Engineer: The site on this actinomycete STAS domain-containing protein mixes hydrophobic side chains on beta strands with charged aspartates and arginines. A binder has to cover the greasy surface without burying those charges unpaired.

The target sequence is: MESEPVLLEVRRRGAVVTLLGEVDLNTSDLLRSELALACAFGDGLGDVVIDFTDLTFIGSTGLHVLIETATGLRERRLVLLGGGWAVYVVNLLGLTLQYPNIVVDT

The starting nanobody is: QVQLQESGGGLVQAGGSLRLSCTTSGFTDYILKVSWFRQAPGEEREFVGRILLFSGTTRYADSVKGRFTISRDNAKNTFYLQMNSLKTEDTAVYYCAAYDYARSVTYWGQGTQVTVSS

Here is the predicted structure of the unmutated complex.
């Protein structure tokens, strides 16, 4: 049985954003808006965390959202939590070399 | 206040099993994982494994994969480290730790001694 495209579900608690499903052209705006809220949470001083554990796909529009977020955070860390996709994204695109505040936590 | 306390350490023969417990209190919404570390005398503290609180997903150091399992009692804020097929090289003080992503601070338990005899 072939997989159908799945909607992205985003669960946010403060500065922590958990992703379930796929980030693509159609769902990247949801990710962008939730990350904006996470970045603005509280006094704006702690890490911003994206939990990739249940993420099944992230495409180029989603990668641009991550880059926008890291750029806006300046010295604050954007932490990519939860294994495979976080490691894949960082290793494949060299994001930690260009954006040193992007950190992988597996 | 965030607190972690390990228990269950002791003396065990090589090939044996032991289960450690980590009892926790005061966790914030920004503590997203619990990790186990160990430290043998004269050595640096070594990562053993961790469990993510939201998903329950675990990861282990290569030296313990297939022998150690981390689990959680969701109702009681207790985390377990099940250690099977123990080796003398596993002799160490074992620590549980929690990381607060909002503060970038690690909270440590006081540790429990595990000694594996041949």
């Amino acid at each position: 049985m072939e997989s159908e495209p799945v909607l992205l579900e985003v669960r946010r608690r403060g500065a922590v954003v958990t992703l379930l499903g796929e980030v693509d052209l159609n769902t990247s705006d949801l990710l962008r808006s939730e990350l904006a809220l996470a970045c603005a949470f509280g006094d704006g001083l702690g890490d911003v965390v994206i939990d990739f554990t249940d993420l099944t796909f992230i495409g180029s529009t989603g990668l641009h959202v991550l880059i926008e977020t890291a750029t806006g955070l300046r010295e604050r860390r954007l932490v990519l939590l939860g294994g495979g996709w976080a490691v894949y994204v960082v290793n494949l695109l060299g994001l930690t070399l260009q954006y040193p505040n992007i950190v992988v936590d597996t | 206040q965030v607190q972690l306390q390990e228990s269950g350490g002791g003396l065990v023969q090589a090939g044996g099993s032991l289960r450690l417990s980590c009892t926790t209190s005061g966790f914030t919404d920004y503590i997203l994982k619990v990790s186990w570390f160990r430290q043998a005398p004269g050595e640096e503290r070594e990562f053993v494994g961790r469990i993510l609180l939201f998903s329950g997903t675990t990861r282990y150091a290569d030296s313990v994969k297939g022998r150690f399992t981390i689990s959680r009692d969701n109702a009681k804020n207790t985390f377990y480290l099940q250690m099977n097929s123990l080796k003398t090289e596993d002799t160490a003080v074992y620590y549980c730790a929690a990381y607060d992503y909002a503060r970038s601070v690690t909270y440590w338990g006081q540790g429990t001694q595990v000694t594996v005899s041949s």

Analyst: Nothing here is measured in a lab: structures and outcomes alike are computed predictions. Numbering runs sequentially along each chain, with no antibody scheme. Each candidate is built on the current lead and compared with it.

Engineer: Can I order leucine in place of the binder's Tyr30 without losing binding?

Analyst: No, predicted binding drops. This CDR1 tyrosine rests against the target's Gly14, Ala15, Val16 and Phe41. Leucine may cover that patch less well than a flat ring, though the candidate has no reliable pose to confirm it.

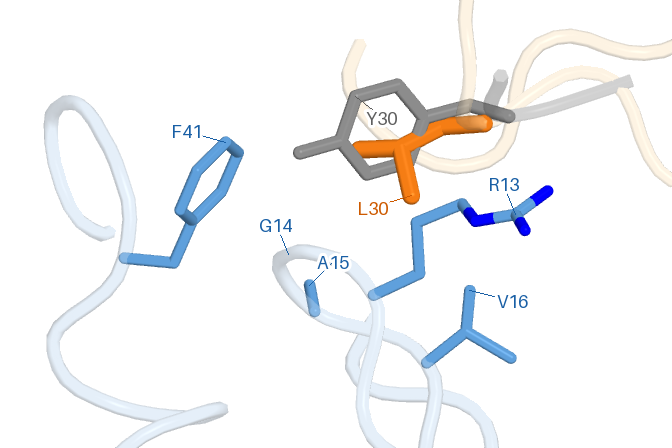
Leucine (orange) in place of Tyr30 (gray), with target residues including Val16 and Phe41 in blue. Each close-up shows one of several predicted models, with close polar atoms joined by dashes; the discussion ignores those that don't recur across predictions.

Engineer: Would you expect serine in place of Arg59, in CDR2, to help engagement?

Analyst: No, I expect it to hinder engagement. Arginine lies against the target's last residue, Thr106, and hydrogen-bonds to it, backbone included. The new geometry is uncertain, but serine is probably too short to do likewise.

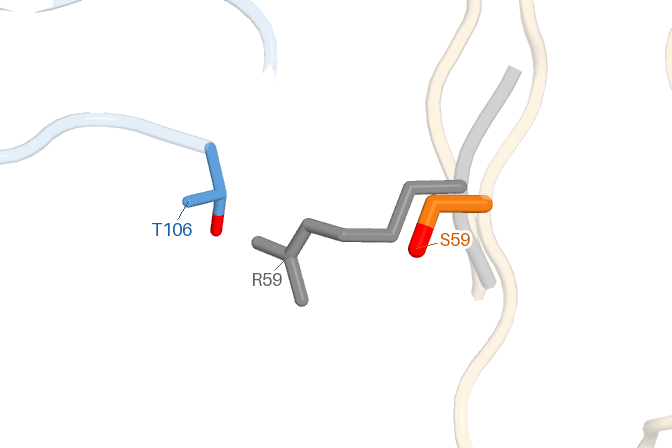
Serine in place of Arg59, beside target Thr106.

Engineer: Does tryptophan in place of Leu32 favour binding?

Analyst: It is predicted to disfavour it. This CDR1 leucine sits on the target's hydrophobic strand residues Val16, Val49 and Leu81. No dependable pose emerges with tryptophan, whose indole may be too bulky there.

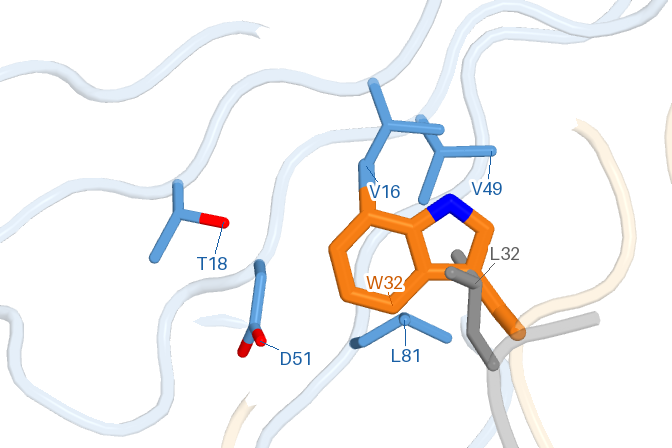
Tryptophan in place of Leu32, with target Val16, Val49 and Leu81.

Engineer: I'm curious whether lysine in place of Asp29 holds the target more firmly.

Analyst: Less firmly, by prediction. This CDR1 aspartate lies against target Arg13. Lysine would bring positive charges together, so repulsion is plausible, although its placement is unresolved.

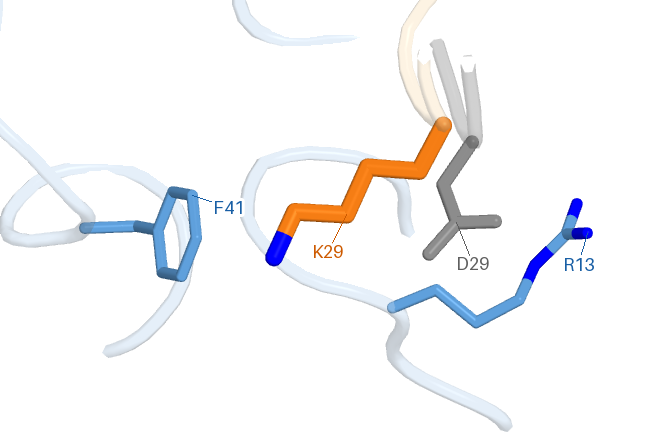
Lysine in place of Asp29, with target Arg13 and Phe41.

Engineer: Tell me whether glutamine in place of Arg59 affects binding.

Analyst: It seems to: predicted binding weakens sharply, and the complex cannot be placed reliably. Glutamine can donate hydrogen bonds, but like serine it is neutral and shorter than arginine. Reach or charge may therefore matter near target Thr106.

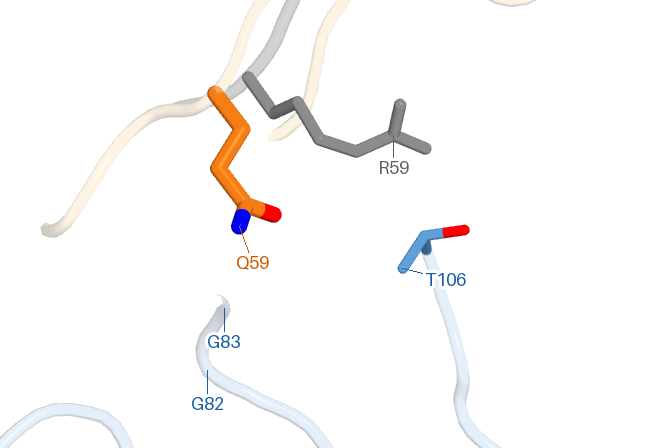
Glutamine in place of Arg59, with target Gly82, Gly83 and Thr106.

Engineer: Can I safely order tryptophan in place of Tyr30 together with histidine in place of Arg50?

Analyst: No, expect much weaker binding. Tyr30 covers the patch around target Phe41, while Arg50, in CDR2, hydrogen-bonds to the backbone of target Thr106. Either contact could suffer, but without a trustworthy pose or separate substitutions, this candidate cannot apportion the blame.

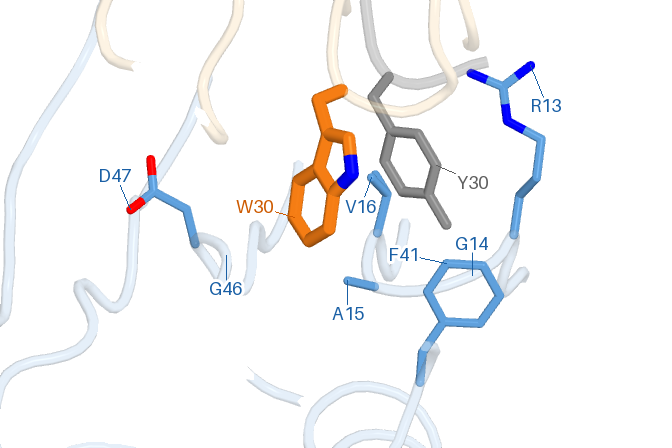
Tryptophan in place of Tyr30, with target Gly14, Val16 and Phe41.

Engineer: Should phenylalanine in place of Leu32 help engagement?

Analyst: No, it is predicted to hinder it, and its pose is uncertain. Both aromatic replacements trail leucine, suggesting that target Val16, Val49 and Leu81 suit a compact aliphatic partner. The starting design remains the current lead.

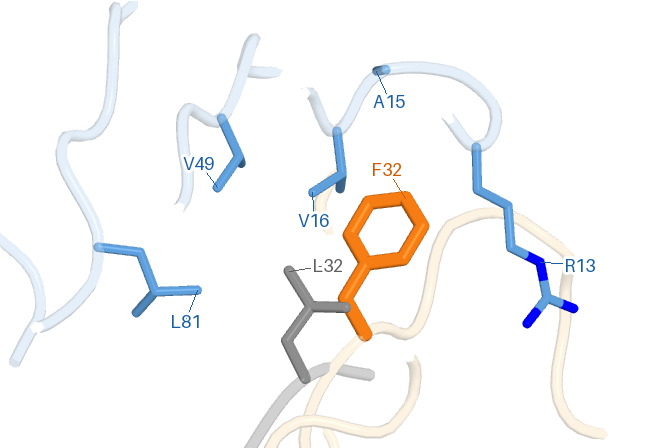
Phenylalanine in place of Leu32, with target Val16, Val49 and Leu81.

Engineer: Does serine in place of Thr57 favour binding or disfavour it?

Analyst: It favours predicted binding, and this candidate becomes the current lead. The substitution removes a methyl group in CDR2 and keeps the hydroxyl. Both residues only graze target Thr53, so the contacts don't explain the gain.

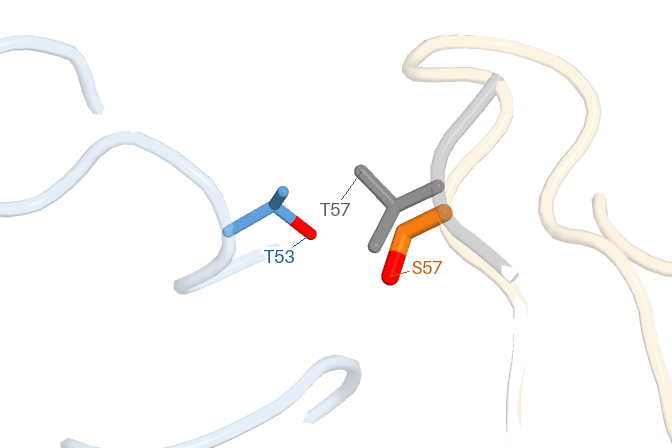
Serine in place of Thr57, beside target Thr53.

Engineer: Does isoleucine in place of Ser104 leave the target bound more firmly?

Analyst: Yes, more firmly as modelled, so it joins Ser57 in the current lead. In the previous lead this CDR3 serine only brushes target Asp47, whereas isoleucine settles against it. That added surface may outweigh what disappears elsewhere: Asp29's packing against target Arg13, Tyr30's against target Gly14, and Arg59's hydrogen bond to the target's Thr106 backbone.

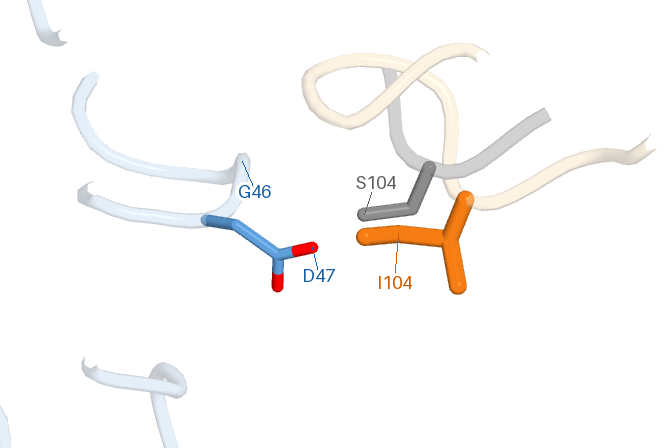
Isoleucine in place of Ser104, with target Gly46 and Asp47.

Engineer: Tell me whether alanine in place of Lys33, with glycine in place of Ile104, affects binding.

Analyst: It seems to: computed binding weakens greatly. Lys33, in CDR1, forms a salt bridge with target Asp105, and Ile104 leans on target Asp47. No clear pose results. Alanine has no charge and glycine no side chain, so either loss could be responsible.

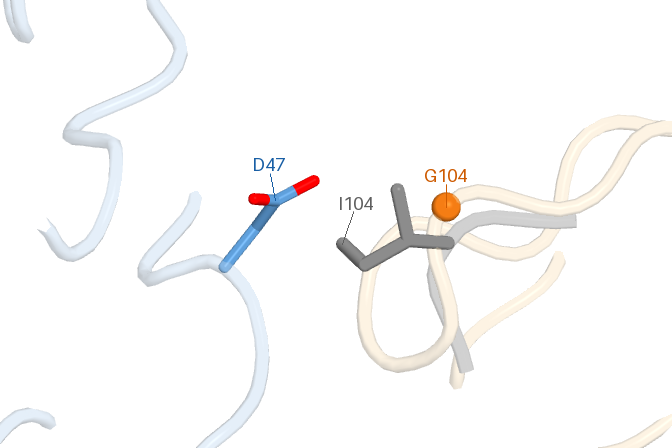
Glycine in place of Ile104, laid onto the current lead's pose beside target Asp47.

Engineer: Can I order serine in place of Arg50 without worry?

Analyst: No, binding is expected to drop. Arginine's hydrogen bond to the backbone of target Thr106 disappears, and serine finds no lasting contact, presumably because it cannot span the gap.

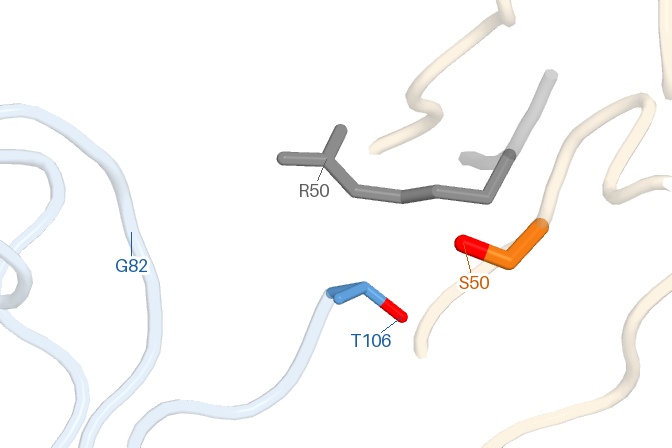
Serine in place of Arg50, with target Gly82 and Thr106.

Engineer: Would leucine in place of Tyr30, plus leucine in place of Ala102, help engagement?

Analyst: No, the pair is predicted to hinder it severely. In the current lead Tyr30 rests on target Phe41, and Ala102, in CDR3, skims target Gly46. The new arrangement is unclear. Leu30 is unfavourable alone in the starting design, but Leu102's share is unknown.

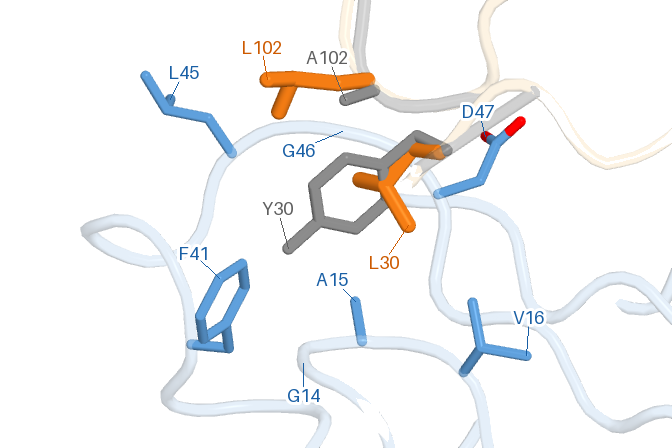
Leucines in place of Tyr30 and Ala102, with target Phe41, Gly46 and Asp47.

Engineer: Does glutamine in place of Arg59, with asparagine in place of Tyr101, favour binding?

Analyst: The prediction strongly disfavours the pair and offers no reliable pose. Arg59 touches target Thr106, while Tyr101, in CDR3, covers target Val49 and hydrogen-bonds backbone to backbone with target Asp47. Asparagine could keep that bond but lacks the ring. Gln59 alone is already very costly in the starting design, however, so Asn101's effect isn't isolated.

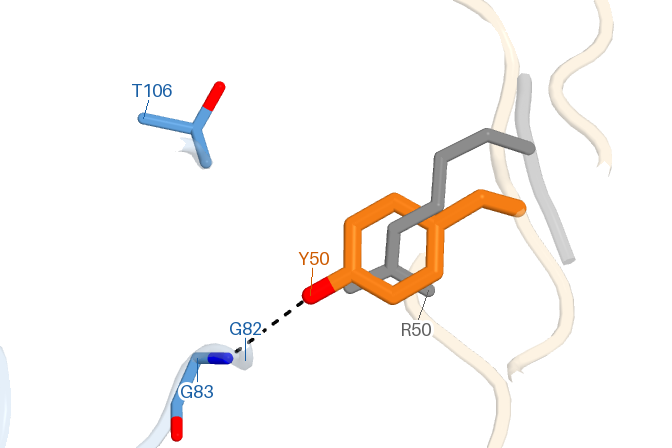
Engineer: I'm curious whether serine in place of Ala102 holds the target more firmly.

Analyst: About as firmly, by prediction, so the current lead keeps alanine. Either residue makes only glancing contact with target Gly46. Arg59 regains its hydrogen bond to the target's Thr106 backbone, without evident benefit.

Engineer: Two questions belong ahead of that serine, directly after the paired leucines. First, does tyrosine in place of Arg50 favour binding?

Analyst: It strongly disfavours predicted binding, leaving no dependable pose. With serine and the histidine-containing pair also behind, the backbone of target Thr106 seems to suit a long, flexible, positively charged donor.

Engineer: Next comes the pairing of glutamine in place of Arg59 and asparagine in place of Tyr101. Is either carried forward?

Analyst: Neither, given that large predicted loss. The current lead keeps Arg59 against target Thr106 and Tyr101 over target Val49.

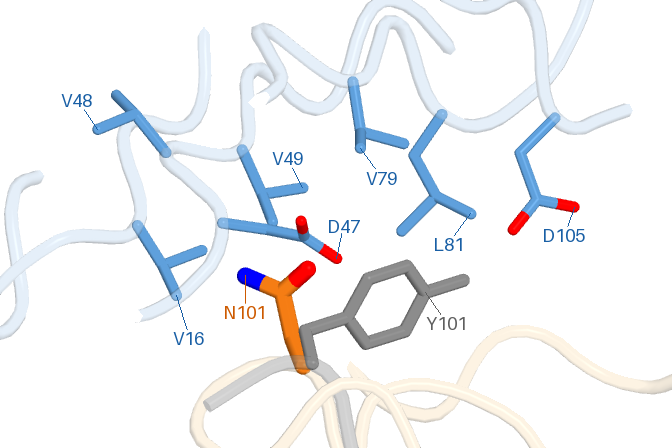
Asparagine in place of Tyr101, laid onto the current lead's pose with target Asp47, Val49 and Asp105.

Engineer: And what does serine in place of Ala102 teach?

Analyst: With predicted binding about level, a small side chain seems tolerated beside target Gly46, with or without a hydroxyl.

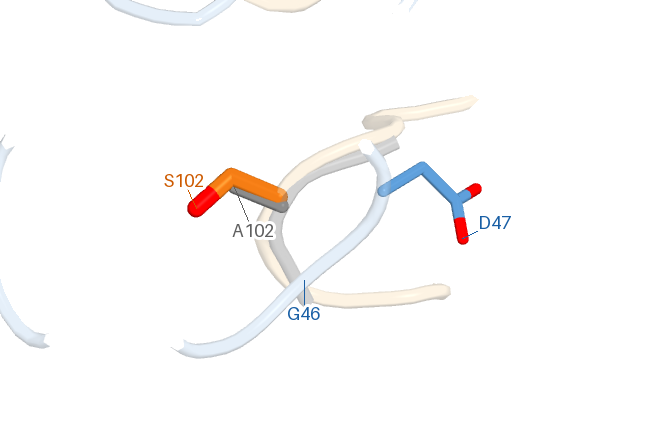
Serine in place of Ala102, with target Gly46 and Asp47.

Engineer: Tell me whether tryptophan in place of Tyr30, on its own, affects binding.

Analyst: It seems to: predicted binding weakens. Tryptophan reaches target Gly14 and Val16 as well as Phe41, but the binder's Phe54 loses contact with target Arg11. The larger ring may shift the binder, so more local contact need not mean a better fit.

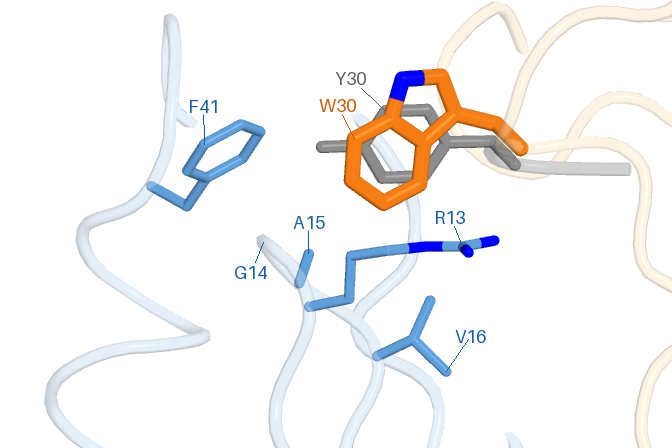
Tryptophan in place of Tyr30, with target Gly14, Val16 and Phe41.

Engineer: Can I order asparagine in place of Tyr99 with valine in place of Ile104 without losing binding?

Analyst: Yes, predicted binding improves greatly, and both carry forward. In CDR3, Tyr99's hydrogen bond to target Arg77 goes, and asparagine has no steady partner. Valine still rests on target Asp47. Tyr101 gains packing against target Asp105, while Tyr30 leaves target Phe41. Smaller side chains may let the loop settle better, but neither substitution earns the credit alone.

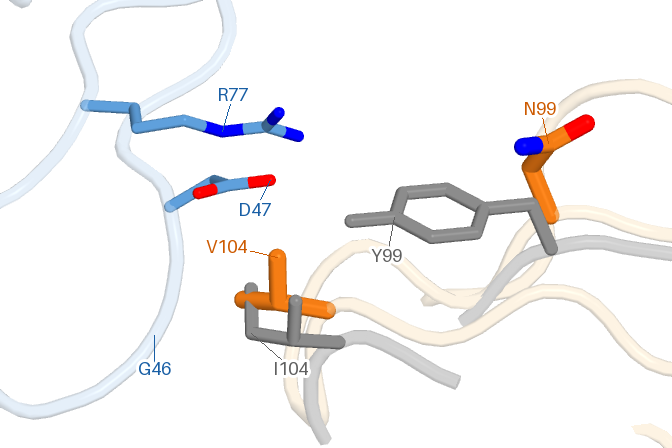
Asparagine in place of Tyr99 and valine in place of Ile104, with target Gly46, Asp47 and Arg77.

Engineer: Which candidate ranks highest overall?

Analyst: That one, carrying Ser57, Asn99 and Val104. It has a confidently modelled interface and is predicted to be far better than the start.

Its sequence is: QVQLQESGGGLVQAGGSLRLSCTTSGFTDYILKVSWFRQAPGEEREFVGRILLFSGSTRYADSVKGRFTISRDNAKNTFYLQMNSLKTEDTAVYYCAANDYARVVTYWGQGTQVTVSS

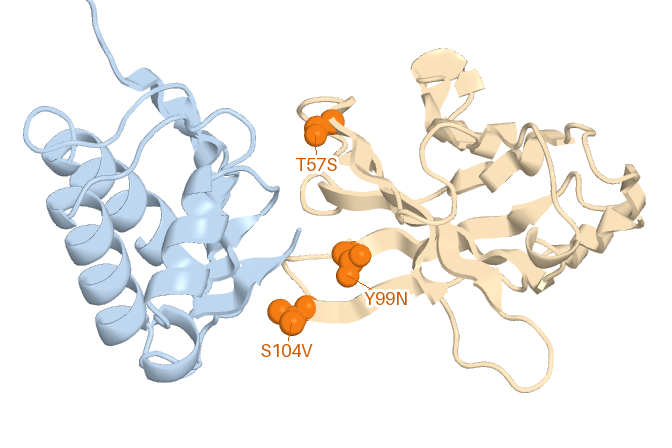
The final complex, with the target pale blue, the binder pale orange and side chains differing from the start as orange spheres.

Engineer: What does this target want from a binder?

Analyst: The predictions favour a compact aliphatic Leu32 on target Val16, Val49 and Leu81, flanked by the binder's Tyr30, Leu52 and Phe54. Tyr101 covers target Val49 and Val79 and hydrogen-bonds to target Asp47 and Asp105. Positive side chains suit the end of the target chain: Lys33 for its Asp105, and Arg50 for its Thr106 backbone. Arginine is also preferred at binder position 59, although it has no clear contact in the final model. A branched hydrophobic residue suits position 104, serine suits 57, and Asn99 does well alongside Val104.

The predictions argue against aromatics at binder position 32, leucine or tryptophan at 30, lysine at 29, and giving up either arginine.